Minibinder design against a bacterial Lcl C-terminal domain-containing protein

A lysine on a loop, close to a helix-borne aspartate, is the most distinctive residue of the site on this bacterial Lcl C-terminal domain-containing protein. The binder has 76 residues in three helices. All structures and binding outcomes here are computed predictions, not measurements.

Target sequence: MSDKDRFQDSNSGVITDSQNEKEWLPKDSYGDLGKWANLQEGLNYANLMNQVYAGGHSDWRLPSKEEMLQIYDETLVQKDWEGNEIHIASVFLTGCSYYLWTNEKNETGQSLRIDLRSGDMEFIDPGEREHQAVRLIRSKK

Starting binder: NLILRFNRLVESAIRYVAIQILGYGAPDEDAEELVEKGHERAKRDYNLEGMPEEDARMLKKKVLRRVKAILKRVRQ

Computed backbone of the complex, before any changes:
Amino acid sequence: MSDKDRFQDSNSGVITDSQNEKEWLPKDSYGDLGKWANLQEGLNYANLMNQVYAGGHSDWRLPSKEEMLQIYDETLVQKDWEGNEIHIASVFLTGCSYYLWTNEKNETGQSLRIDLRSGDMEFIDPGEREHQAVRLIRSKK
Amino acid sequence: NLILRFNRLVESAIRYVAIQILGYGAPDEDAEELVEKGHERAKRDYNLEGMPEEDARMLKKKVLRRVKAILKRVRQ
Repeated sequence: MSDKDRFQDSNSGVITDSQNEKEWLPKDSYGDLGKWANLQEGLNYANLMNQVYAGGHSDWRLPSKEEMLQIYDETLVQKDWEGNEIHIASVFLTGCSYYLWTNEKNETGQSLRIDLRSGDMEFIDPGEREHQAVRLIRSKK
Repeated sequence: NLILRFNRLVESAIRYVAIQILGYGAPDEDAEELVEKGHERAKRDYNLEGMPEEDARMLKKKVLRRVKAILKRVRQ
């Protein structure tokens, strides 16, 4: 089974990852809100998605480093907001960001983000907004 | 597969409308207009070119009903 088959649309409008028992929203916060998000703005977006029971659930959250690496795969191709290649499954919708915050922080208070174009991860100031977004995950019961 | 497409559009439009009202403060009176916009946006997101008029009417009705329920629950 290819990695493309592992990620699938569902009737609730979320993306299922059958291998890791996770669900993901099909857009990130840029795709949904139309604007970049620093870390706190991304947390506010998570609160909003939980308020509206996105996909029928209220336990959406930012992914860990490990969870983000579960969707990054250099053999997968999707398009970001300006049409550049990013490496997640094509069932995730286009028009989203290439920088995604994780829930990881270092000892100096910087927050880890991934670049979906390369798989590179970097701790940066959580106040940075340019091209940043969050993609929400939940653990299936 | 047609049911999966329909449900994805419904959920996408619900999210759009709820974001506009709860996130950006659009007035409740705009809900029907926002459902139209959310439906058109969802079709573009999923690269869907057309929908039978009956299905579109059903979608808008479901989205509006669900949005009203969300608003009622959130505004306790």

Target residues are labelled as such, and all others belong to the binder. Each mutant is built from and compared with the incumbent, the best design so far.

S12D changes a helix 1 serine with no steady target contact. With it in place, the target is predicted to be engaged better than by the starting design. D12 forms a salt bridge with target K27, which probably outweighs the like charge of nearby target D32. This mutant becomes the incumbent.

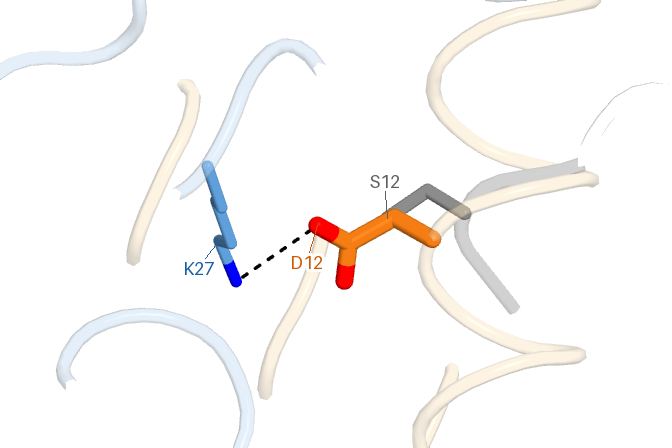
S12D beside target K27, with the old side chain gray, the new one orange and target residues blue. These views use one predicted model apiece and draw its polar contacts as dashes; the discussion ignores those that don't recur across predictions.

A18D+L22Y+Y24A alters helix 1, where A18 touches target V52, L22 touches target L48, and Y24 lies against target K35 and hydrogen-bonds to the target L33 backbone. Predicted engagement wanes sharply. A24 loses its contacts, Y22 shifts to target Q51 and V52, and D18 puts a charge against that hydrophobic valine. Any of these could be costly.

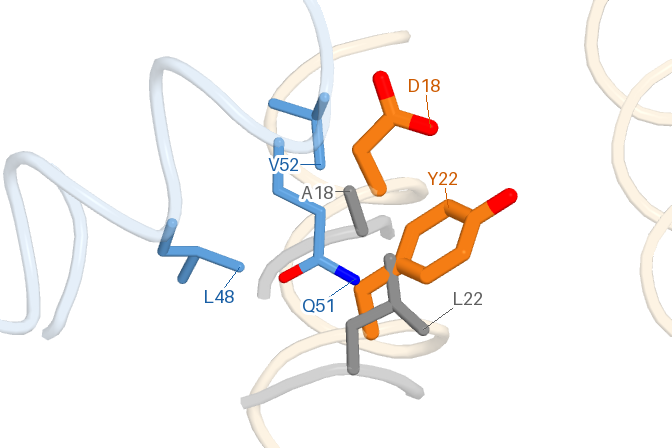
L22Y and A18D with target L48, Q51 and V52.

L4A shortens a leucine near the start of helix 1 that rests on target D9, S10 and N11. The modelled mutant plausibly binds about the same. A4 only grazes those residues, suggesting that leucine gains little from this polar patch. The incumbent stays.

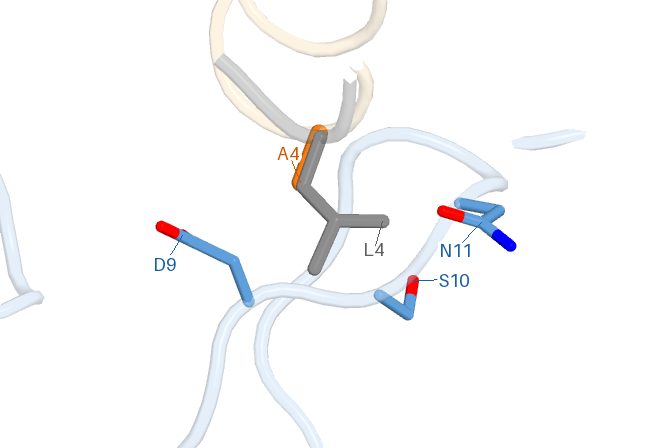
L4A with target D9, S10 and N11.

R15I+Y46R+R73V spans all three helices. R15 pairs with target D32 and touches target M49, Y46 meets target L93, and R73 touches target Y53 and hydrogen-bonds to the target Q51 backbone. Predicted association is strongly disfavored relative to the incumbent. I15 and R46 retain the hydrophobic neighbors, but the salt bridge goes and V73 makes no steady contact. The lost charge pair is one possible cause.

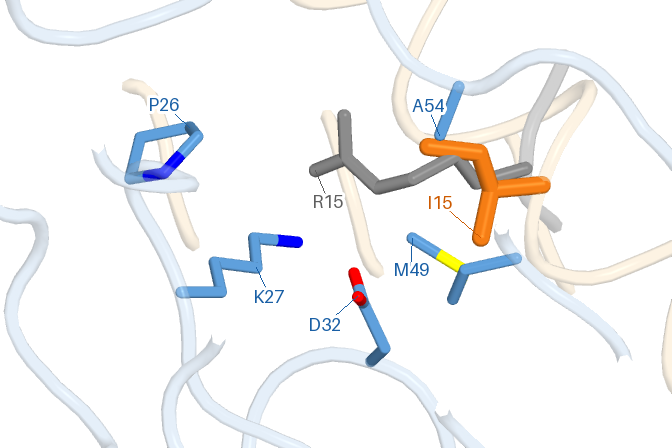
R15I with target P26, K27, D32, M49 and A54.

D12K reverses the charge that pairs with target K27 and sits near target D32. The mutant is predicted to be by far the weaker binder, and the model cannot place it reliably. Repulsion from target K27 is the likely reason, fitting the order of aspartate over serine over lysine.

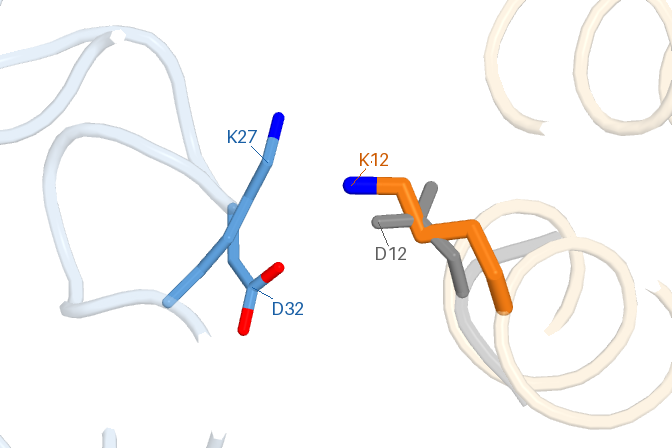
D12K with target K27 and D32.

L4H+E11Y+R41W replaces the leucine on target D9, S10 and N11, a helix 1 glutamate hydrogen-bonded to the target G55 backbone, and a helix 2 arginine paired with target D32 near target K27. Computationally, it binds very unfavorably compared with the incumbent. No dependable docking emerges, so contacts cannot explain the result, though aromatic rings may be poor substitutes for the charged groups.

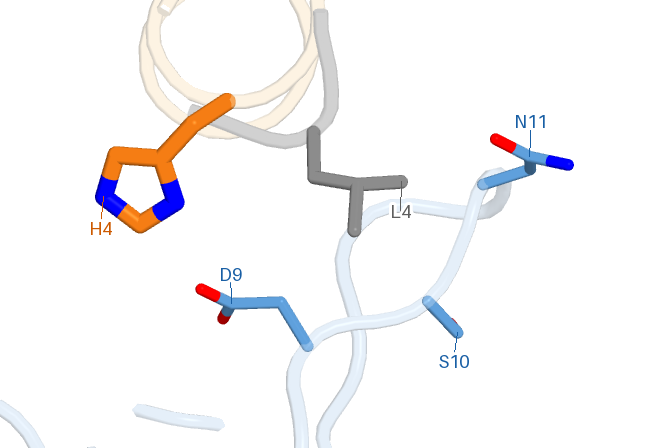
L4H with target D9, S10 and N11, the mutant overlaid on the incumbent's pose.

R73M changes the helix 3 arginine that touches target Y53 and bonds to the target Q51 backbone. The target is predicted to be engaged about as well as by the incumbent, which stays. M73 still lies against the tyrosine, so the hydrogen bond appears dispensable.

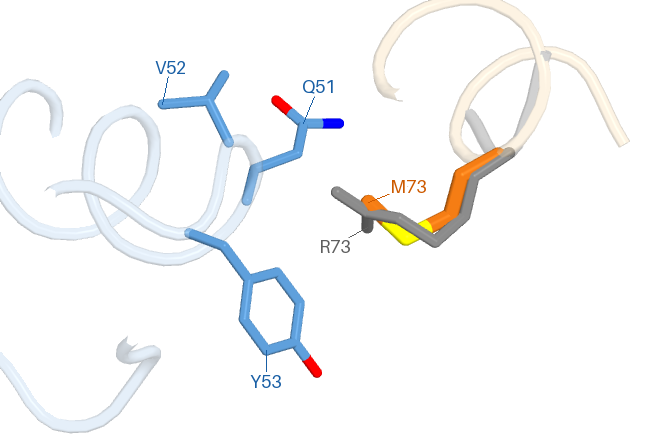
R73M with target Q51, V52 and Y53.

E11F+D12S+L22F changes the residues contacting target G55, K27 and L48, respectively. Modelled engagement falls steeply. F11 touches target S12 and G55 without the hydrogen bond, the binder's S12 has no steady partner, and F22 moves to target V52. Undoing the beneficial aspartate probably contributes, but the phenylalanines may too.

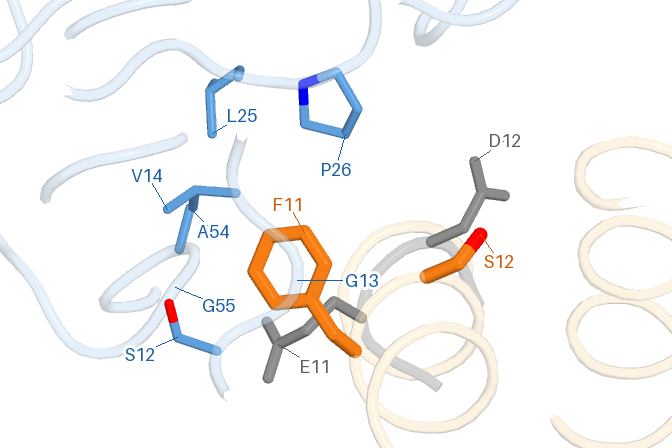
E11F and D12S with target S12, G13, V14, L25, P26, A54 and G55.

R8A+G23M+D55T makes two changes in helix 1 and one in helix 3. R8 pairs with target D9, touches target G13 and P26, and hydrogen-bonds to the target V91 backbone. G23 only brushes target L48, and D55 has no steady contact. The modelled mutant plausibly binds better and becomes the incumbent, carrying all three changes forward. A8 keeps only target G13, R5 takes over the salt bridge to target D9, M23 settles against target L48, and T55 still lacks a partner. Added hydrophobic contact may help, but no change is tested alone.

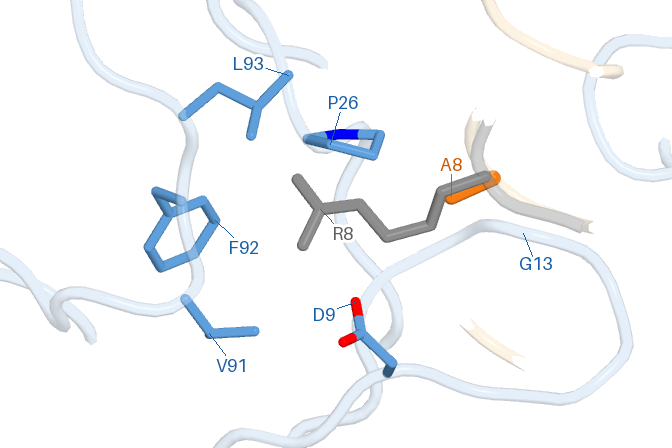
R8A with target D9, G13, P26, V91, F92 and L93.

A8D+E11W+D45M replaces the alanine on target G13, the glutamate bonded to target G55, and a helix 2 aspartate paired with target K27. Predicted association is disfavored relative to the incumbent. W11 spreads over target S12, G13, A54 and G55, and M45 touches target K27 and L93. However, D8 sits near the like-charged target D9, and the R5 and D45 salt bridges disappear. Extra surface contact apparently fails to offset poorer charge matching.

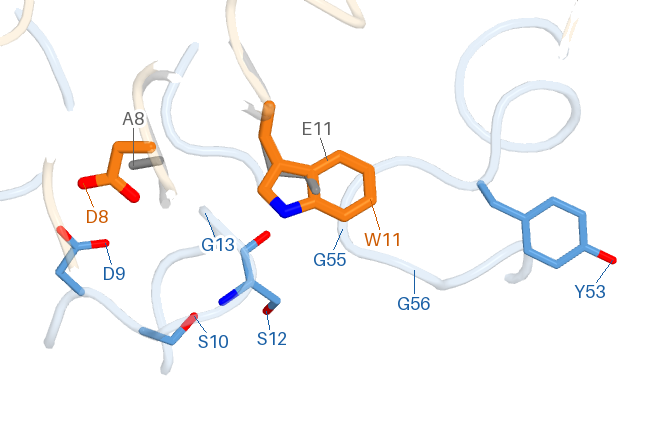
E11W and A8D with target D9, S10, S12, G13, Y53, G55 and G56.

L22I swaps the leucine against target L48 for its isomer. The mutant is predicted to be neither stronger nor weaker, and the incumbent stays. I22 keeps the contact, as suits a hydrophobic side chain of equal size.

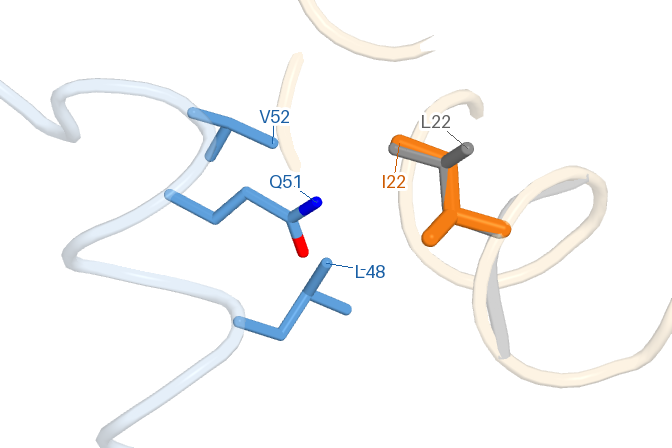
L22I with target L48, Q51 and V52.

L4A+F6M+R57E trims the leucine on target D9, S10 and N11 and changes helix 1 and helix 3 residues lacking steady target contacts. Computationally, it binds comparably to the incumbent and is not carried forward. A4 touches only target D9, while M6 and E57 gain no partners. The R5 salt bridge goes, suggesting it is not essential.

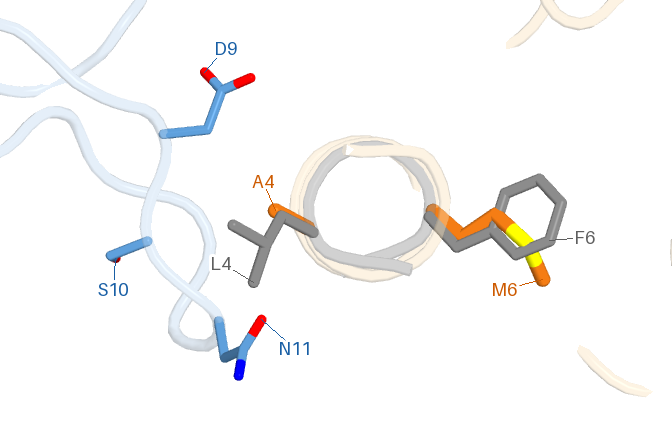
L4A and F6M with target D9, S10 and N11.

L4N puts an amide in place of the leucine on target D9, S10 and N11. The target is predicted to be engaged about as well as by the incumbent, which stays. N4 hydrogen-bonds to target D9 and the target N11 backbone, while R5 loses its salt bridge. The new bonds may merely replace bonds to water.

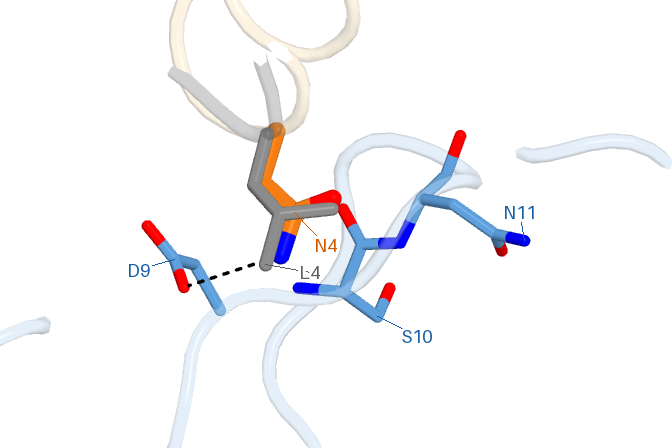
L4N with target D9, S10 and N11.

E11K reverses the charge of the residue bonded to the target G55 backbone. Predicted engagement wanes. K11 bonds instead to the backbone of target N11 and S12, and L4 slides from its usual patch to target S12. Glutamate can accept a backbone hydrogen bond that lysine cannot, which may help position helix 1.

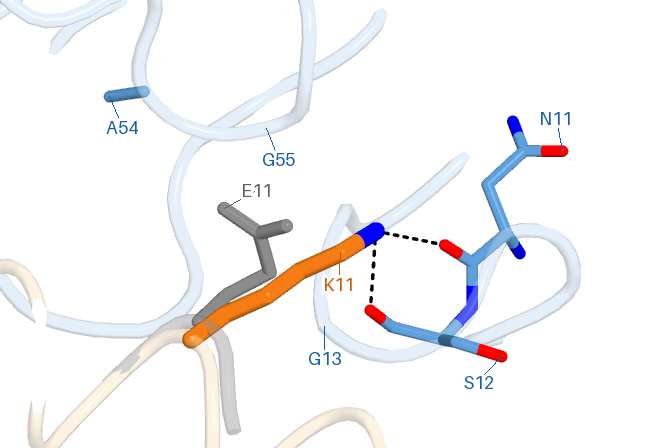
E11K with target N11, S12, G13, A54 and G55.

L4E introduces an acid where leucine meets target D9, S10 and N11. The modelled mutant plausibly binds about the same, so the incumbent stays. E4 keeps those contacts despite the neighboring aspartate, again suggesting a permissive position.

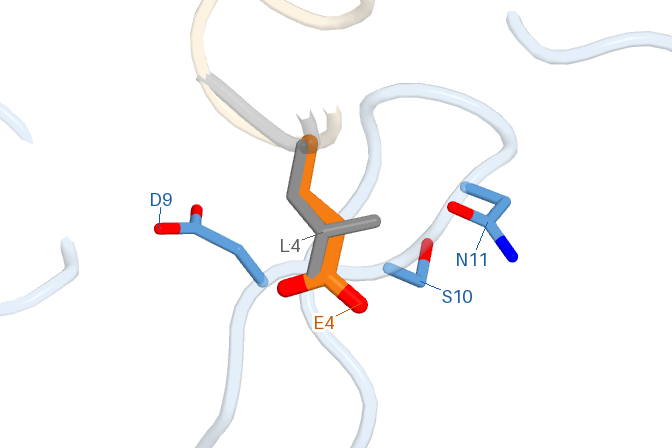
L4E with target D9, S10 and N11.

R5K+E11G+R15E changes the arginines paired with target D9 and D32 and the glutamate bonded to target G55. Predicted association is strongly disfavored relative to the incumbent. K5 and G11 make no steady contacts, and E15 touches target M49 and A54 but brings like charge near target D32. Repulsion, lost bonds and glycine's poor helix propensity could all contribute.

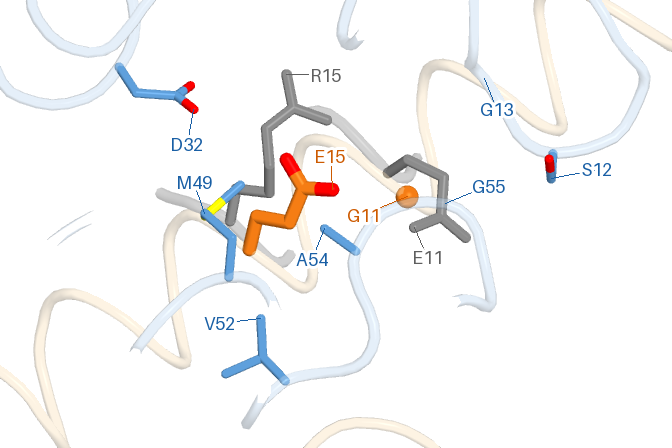
R15E and E11G with target S12, G13, D32, M49, V52, A54 and G55.

The best design overall is R8A+S12D+G23M+D55T, predicted to bind far better than the start, with a confidently modelled interface.

Final binder: NLILRFNALVEDAIRYVAIQILMYGAPDEDAEELVEKGHERAKRDYNLEGMPEETARMLKKKVLRRVKAILKRVRQ

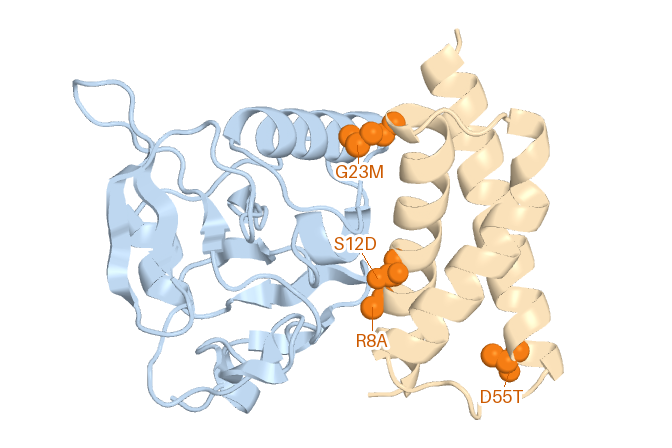
The final complex, with the target pale blue, the binder pale orange and side chains differing from the start as orange spheres.

The predictions favor a binder whose helix 1 matches the target's charges. The clearest preferences are aspartate at position 12, facing target K27, and glutamate at 11, reaching the target G55 backbone. Lysine is disfavored at both. Combined changes give weaker support for keeping R15 and R41 against target D32, D45 against target K27, and Y24 against target L33 and K35.

The favored design also covers hydrophobic surface: I19, never varied, meets target L33 and M49, while M23 and leucine or isoleucine at 22 meet target L48. Position 4 accepts alanine, asparagine or glutamate, and 73 accepts methionine, without predicted gain. Aromatics at 11 or 22 and acids at 8, 15 or 18 appear only in poorer combinations, so the predictions tentatively favor avoiding them.